Side-chain substitutions in a nanobody against a Gilliamella phage tail protein

Target, a Gilliamella phage tail protein (possibly a single domain): MNQTYYTVLTQKGVALLDNAISLGIPLKITQMAVGDGNGNITKPDATQTKLVNEVRRAAIDTLFVDNENPCQIIAEQVIPETDGGWFIHEIGLFDDENNLIAVGNYPATYKPNCLEDSSRTQVIRM

Starting nanobody, numbered sequentially along the chain: QVQLVESGGGLVQTGDSLRLSCAASGRTRSILSMGWFRQAPGKERELVAAISGFGGSTYYADFAKGRFTISRDNAKNMLYLRMSSLKPEDTAVYYCAASIYIGVLFPEEDYNYWGQGTQVTVSS

Co-folded model of the target and the binder:
């Protein structure tokens, strides 16, 4: 069964995460990017090295292990009201060497900026 | 913010065992790795052991292998270091440290949070 919205680890992400778990080699997941999918719903694919169309990249605000599912990591980013003017269709996690670790699609969500009548702060979670 | 508080240090004799504890509080969910460092007088701080919160990987420095055991209790937000067969050269201030990164083989600068340290003194 295909889910409409989902997240996958990239091939590079699987390799780096496996090294970190098995050998203890550092994996510093430091950045989250959002993309507008060039106006379309995206289909995350493990072979990706980048988003379809990245519109913002910034430091992850929160990265933590899910206490109920310790094999899962939750990443969050707050997008301030001064940053926007695009639809969010896709989300990517990057390490400190700019490797795409994980990529997910997202329900089309408009993020306004402060120059628009309806600006707001938004928290993105994957 | 994360606060780390060590305890369990003290004066012991060569061959004794000692268990250090580290209580973590605050935004502890962001901690993905923890470790113990030590600093003897006049020496640089060195990693003793580390443990990942993701996957459970551990690392031990050569001087600690076979004598020290690192462990975590996630429910209590506690980190432990059980030290056995202690030697005078193990005399140092022992520090608890935590990192927001995955893995265990980090240099000191990649640990984001530090405790105040607890003194361990091993006499002849």

All structures and effects on binding described here were computed, not measured.

1. Variant Y101D, in the binder's CDR3, was predicted to lower affinity. An aromatic ring gave way to a short acidic side chain, but neither version docked reliably, so contacts could not explain the result. The starting sequence remained the parent.

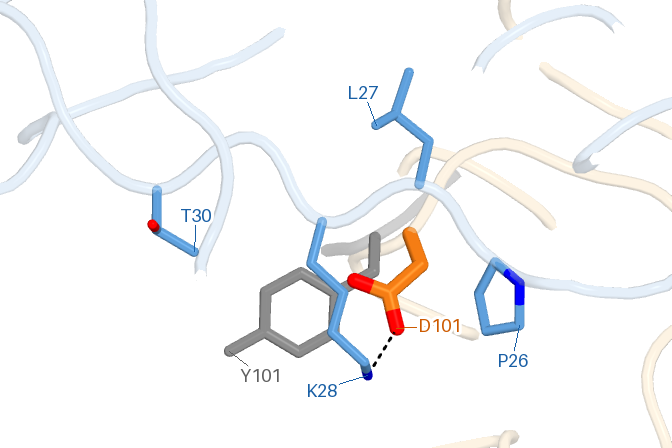
Binder substitution Y101D with target P26, L27, K28 and T30, showing the old side chain in gray, the new one in orange and target residues in blue. The close-ups each come from a single predicted structure, whose polar contacts are dashed; the text follows the consensus of the predictions, so the two can differ.

2. The I102H change in CDR3 seemed to hurt predicted binding. Histidine is more polar than isoleucine, but again neither model settled on a binding mode that could reveal a cause. I102 was retained.

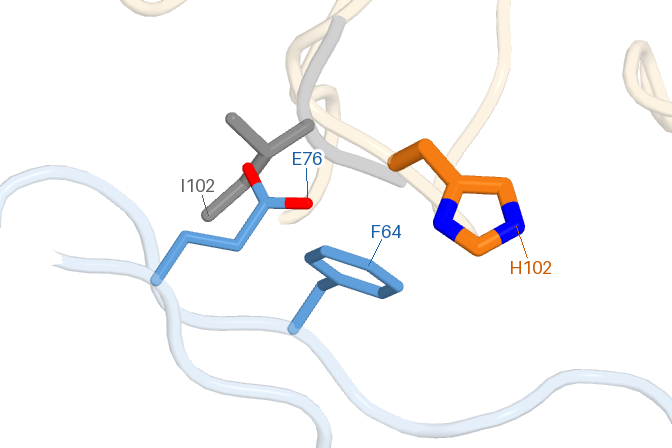
I102H with target F64 and E76, the old binder overlaid on the new pose.

3. With G53L in CDR2, the binder's modelled hold on the target tightened. A defined pose emerged, although the leucine only grazed target V65 and P70. It may have helped by restricting a flexible loop, and this variant became the parent sequence.

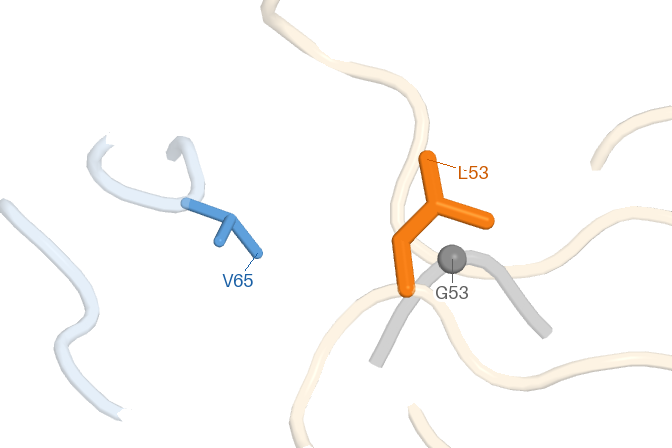
G53L with target V65.

4. For the R29V/I102M variant, predicted affinity fell sharply, and the pose became uncertain. In the parent sequence, R29 of CDR1 had rested on target F64, near the like-charged target R125. Binder I102 had packed against target L27 and I73, with a main-chain hydrogen bond to L27. Either substitution could have caused the damage, and both were discarded.

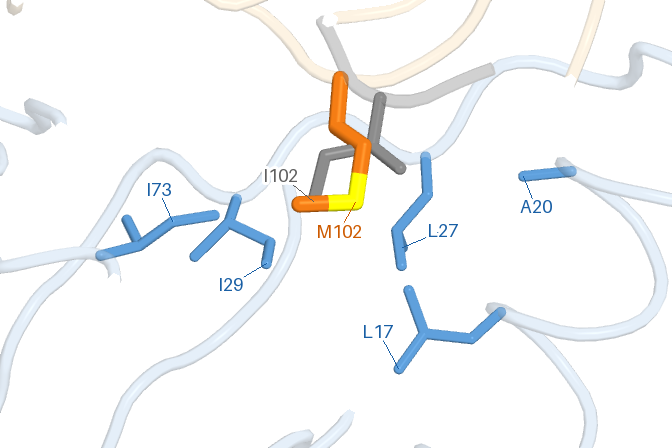
I102M with target L17, A20, L27, I29 and I73.

5. Next came L105D in CDR3, which hurt predicted binding. Leucine had packed against target G24, whereas aspartate scarcely reached it, and binder D110 lost contact with target P26. A carboxylate probably suited this uncharged stretch of loop poorly, and L105 stayed.

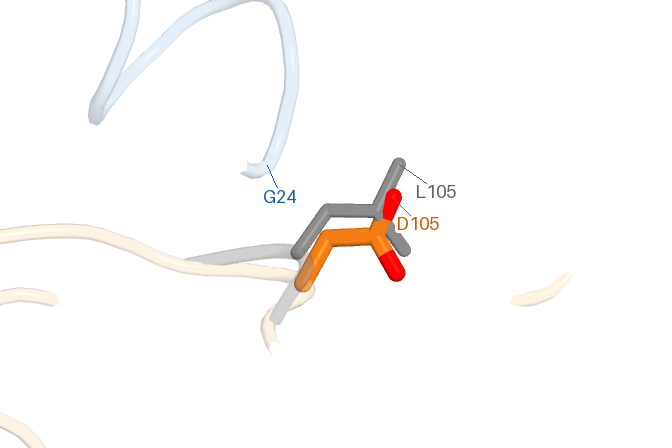
L105D with target G24.

6. Variant G55R in CDR2 was predicted to enhance affinity. Arginine preserved the glycine's backbone hydrogen bond to target P70 and added packing on C71. Elsewhere, binder R29 exchanged its proximity to target R125 for a salt bridge with E76, and binder L105 gained a backbone hydrogen bond to target G24. The benefit may thus have been spread across the interface. G55R was carried forward.

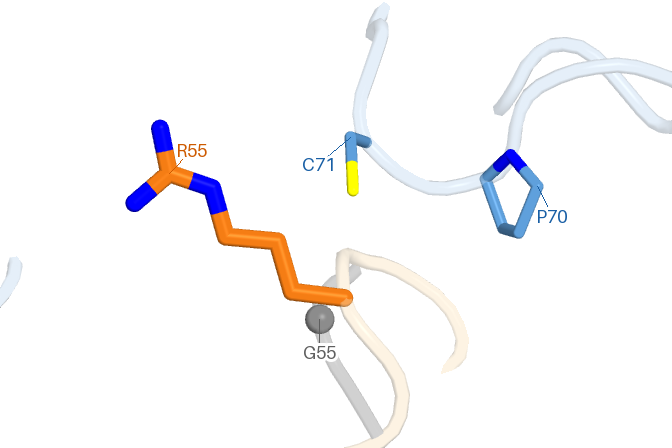
G55R with target P70 and C71.

7. The Y101K change seemed to hurt badly in the prediction. Tyrosine had lain against target K28, and with lysine no dependable pose remained. An aromatic ring can pack along a lysine's hydrocarbon stem, whereas another lysine may be repelled. The substitution was dropped.

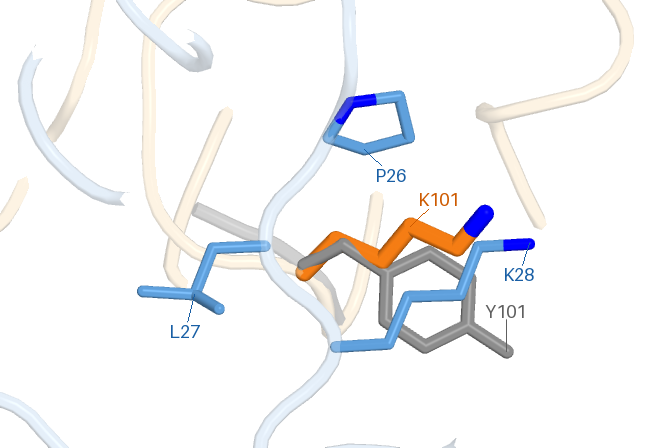
Y101K with target P26, L27 and K28, the variant overlaid on the earlier design's pose.

8. With Y101R, the predicted hold loosened greatly. The packing on target K28 was again lost along with any reliable pose. Since aspartate had also fared worse, albeit in an undocked design, loss of the ring offered a broader explanation than repulsion alone. Y101 stayed.

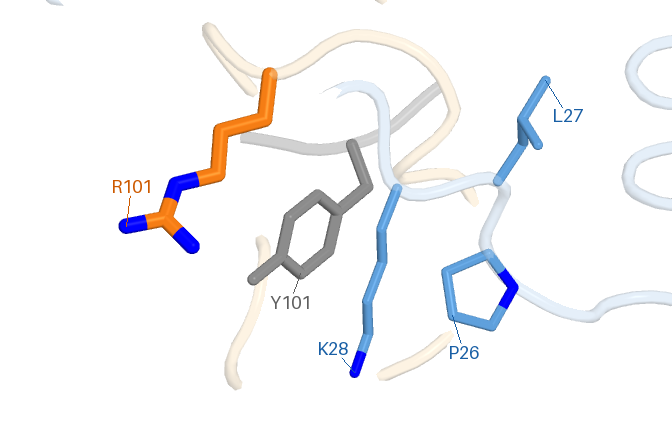
Y101R with target P26, L27 and K28.

9. For the L105P/F106R variant in CDR3, predicted affinity stayed about level with the parent sequence. Proline, which has no amide hydrogen, lost leucine's backbone bond to target G24 and only brushed G24 and P26. F106 had covered those same residues, while R106 packed on L23 and G24 and hydrogen-bonded to the S22 backbone. Binder Y101 and I102 gained contact with target P26 and I29, respectively. Gains and losses may have cancelled, and the parent was kept.

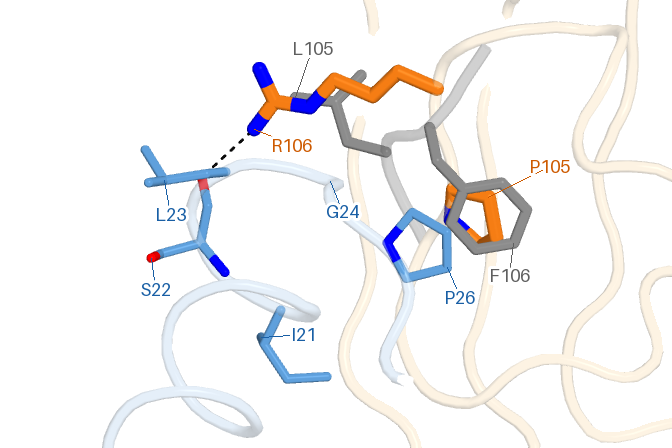
L105P and F106R with target I21, S22, L23, G24 and P26.

10. The pair F54T and F106M hurt predicted binding. In CDR2, F54 had spanned target L17, C71 and I73, but the smaller threonine reached only I73. M106 kept target P26 and lost G24. Binder R55 also lost its contacts with target P70 and C71, and the salt bridge from binder R29 broke. An underfilled hydrophobic patch was a plausible cause, though the substitutions were not tested separately. Neither was adopted.

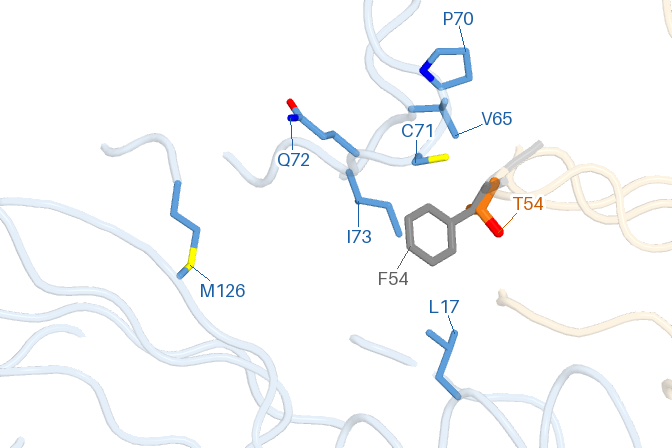
F54T with target L17, V65, P70, C71, I73 and nearby residues.

11. Variant F106R, on its own, was predicted to enhance affinity and became the parent sequence. Arginine kept the packing on target G24 but gave up P26, onto which binder L105 moved after losing its packing and hydrogen bond at G24. Binder I102 reached target I29, while binder D110 lost a salt bridge to target K28. These mixed changes gave no clear cause, but the comparison suggested that proline had offset arginine's benefit in step 9.

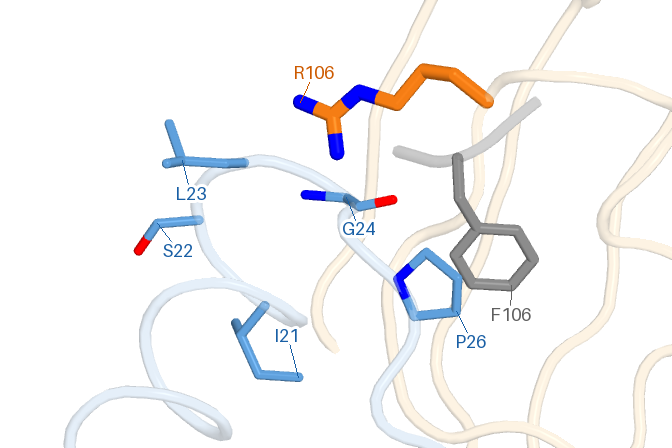
F106R with target I21, S22, L23, G24 and P26.

12. Together, L32M in CDR1 and S57V in CDR2 seemed to help predicted binding. Methionine retained leucine's contacts with target L63 and F64 and extended to V65 and I73. Valine packed on target I21, which serine had only skimmed, and binder F54 joined it there. Fuller hydrophobic coverage apparently outweighed the loss of the salt bridge between binder R29 and target E76. Both were carried forward, their separate contributions unknown.

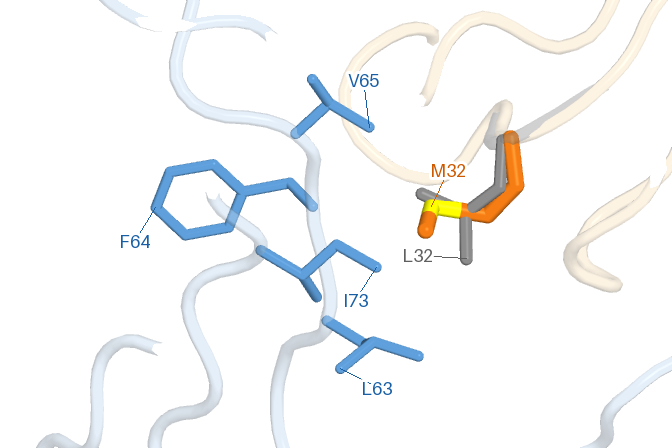
L32M with target L63, F64, V65 and I73.

13. With V104T in CDR3, the modelled hold loosened. Valine had packed on target I21 and formed a backbone hydrogen bond to A20. Threonine, similar in shape but polar, lay loosely near G24, I25 and P26 instead. Binder V57, I102 and L105 lost packing on target I21, L27 and P26, respectively. New backbone bonds to target G24 and I25 and a restored salt bridge to E76 did not compensate, suggesting that nonpolar contact mattered more here. V104 stayed.

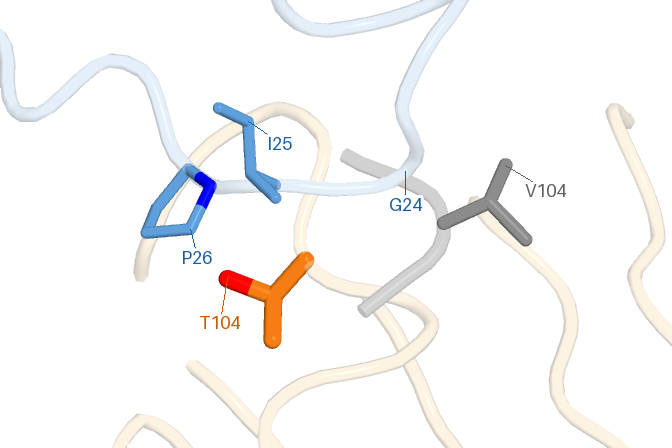
V104T with target G24, I25 and P26, the old binder overlaid on the new pose.

14. For the R55S/L105F variant, predicted affinity fell steeply. Serine lost arginine's backbone bond to target P70 and its packing on C71, making only a glancing contact with I21. Phenylalanine sat on target P26 as leucine had. Binder M32, Y101 and I102 lost target I73, P26 and I29, respectively, although binder D110 regained its salt bridge. Losing R55 was a plausible cause, given step 6, but the bulkier F105 could have contributed. Both were rejected.

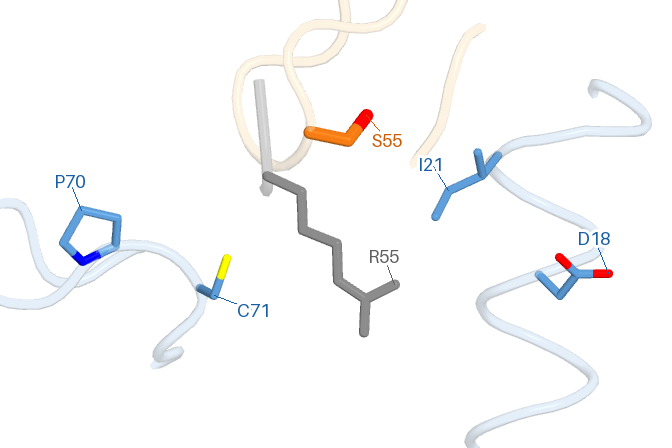
R55S with target D18, I21, P70 and C71.

15. The pair F54Y and P107K helped predicted binding. Tyrosine covered target L17, I21, C71 and I73 just as phenylalanine had, and neither proline nor lysine at CDR3 position 107 made lasting target contact. However, binder R106 gained packing on target L23 and a hydrogen bond to its backbone. Removing proline may have freed the loop to place R106 better, though neither substitution was isolated. Both entered the parent sequence.

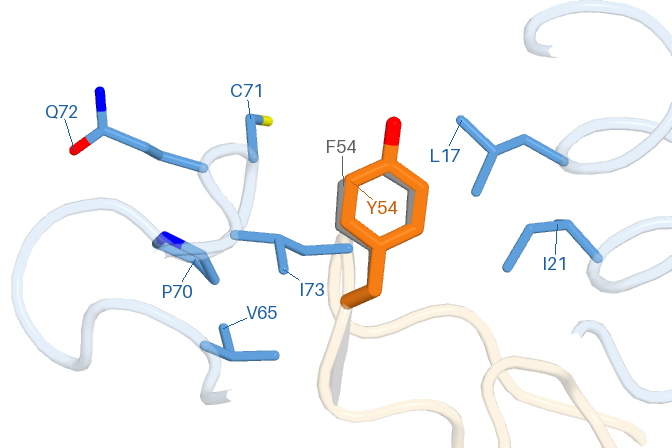
F54Y with target L17, I21, C71, I73 and nearby residues.

16. Variant Y101R, on this newer parent sequence, was predicted to lower affinity greatly. Tyrosine had packed on target P26 and K28, whereas arginine found no stable contact. The pose shifted, binder M32 lost target V65 and I73, and binder I102 also lost I73. The ring apparently still helped to hold the whole binder in place, and it was retained.

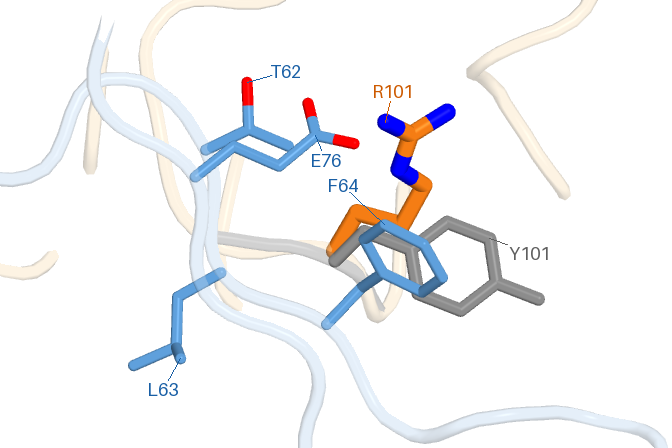
Y101R with target T62, L63, F64 and E76, the old binder overlaid on the new pose.

The best design came from step 15 and carried L32M, G53L, F54Y, G55R, S57V, F106R and P107K. Its interface was modelled with confidence, and its predicted binding far exceeded that of the start.

Final sequence: QVQLVESGGGLVQTGDSLRLSCAASGRTRSIMSMGWFRQAPGKERELVAAISLYRGVTYYADFAKGRFTISRDNAKNMLYLRMSSLKPEDTAVYYCAASIYIGVLRKEEDYNYWGQGTQVTVSS

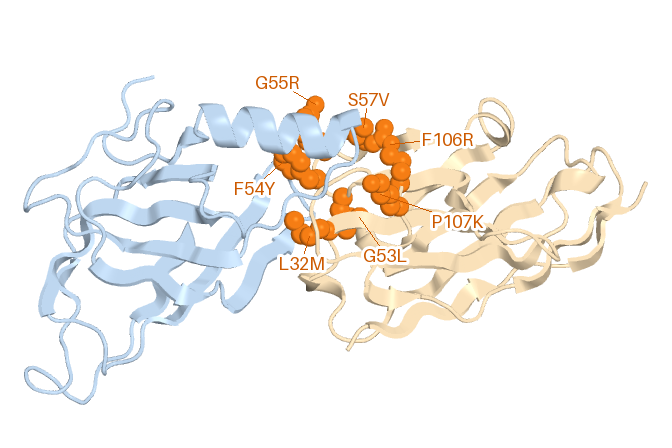
The final complex, with the target in pale blue, the binder in pale orange and side chains that differ from the start as orange spheres.

Overall, the predictions favored broad hydrophobic coverage of the target, supported by hydrogen bonds to its backbone. In CDR3, they favored an aromatic residue at 101 against target P26 and K28, and isoleucine at 102 among target L17, L27, I29 and I73. Nonpolar V104 and L105 suited target I21 and P26, respectively, while R106 bonded to the backbone of target S22 and L23 at the end of a helix.

In CDR2, the preferred designs had leucine at 53, an aromatic ring at 54 across target L17, I21, C71 and I73, arginine at 55 beside target P70 and C71, and valine at 57 on target I21. In CDR1, M32 covered target L63, F64, V65 and I73, and R29 rested on F64.

The predictions argued against charged residues at binder position 101, histidine at 102, threonine at 104, and aspartate or probably proline at 105. Small polar residues at 54 and 55 also fared poorly, though only in paired substitutions. Salt bridges to target E76 and K28 appeared dispensable, and the predictions did not favor trading nonpolar packing for them.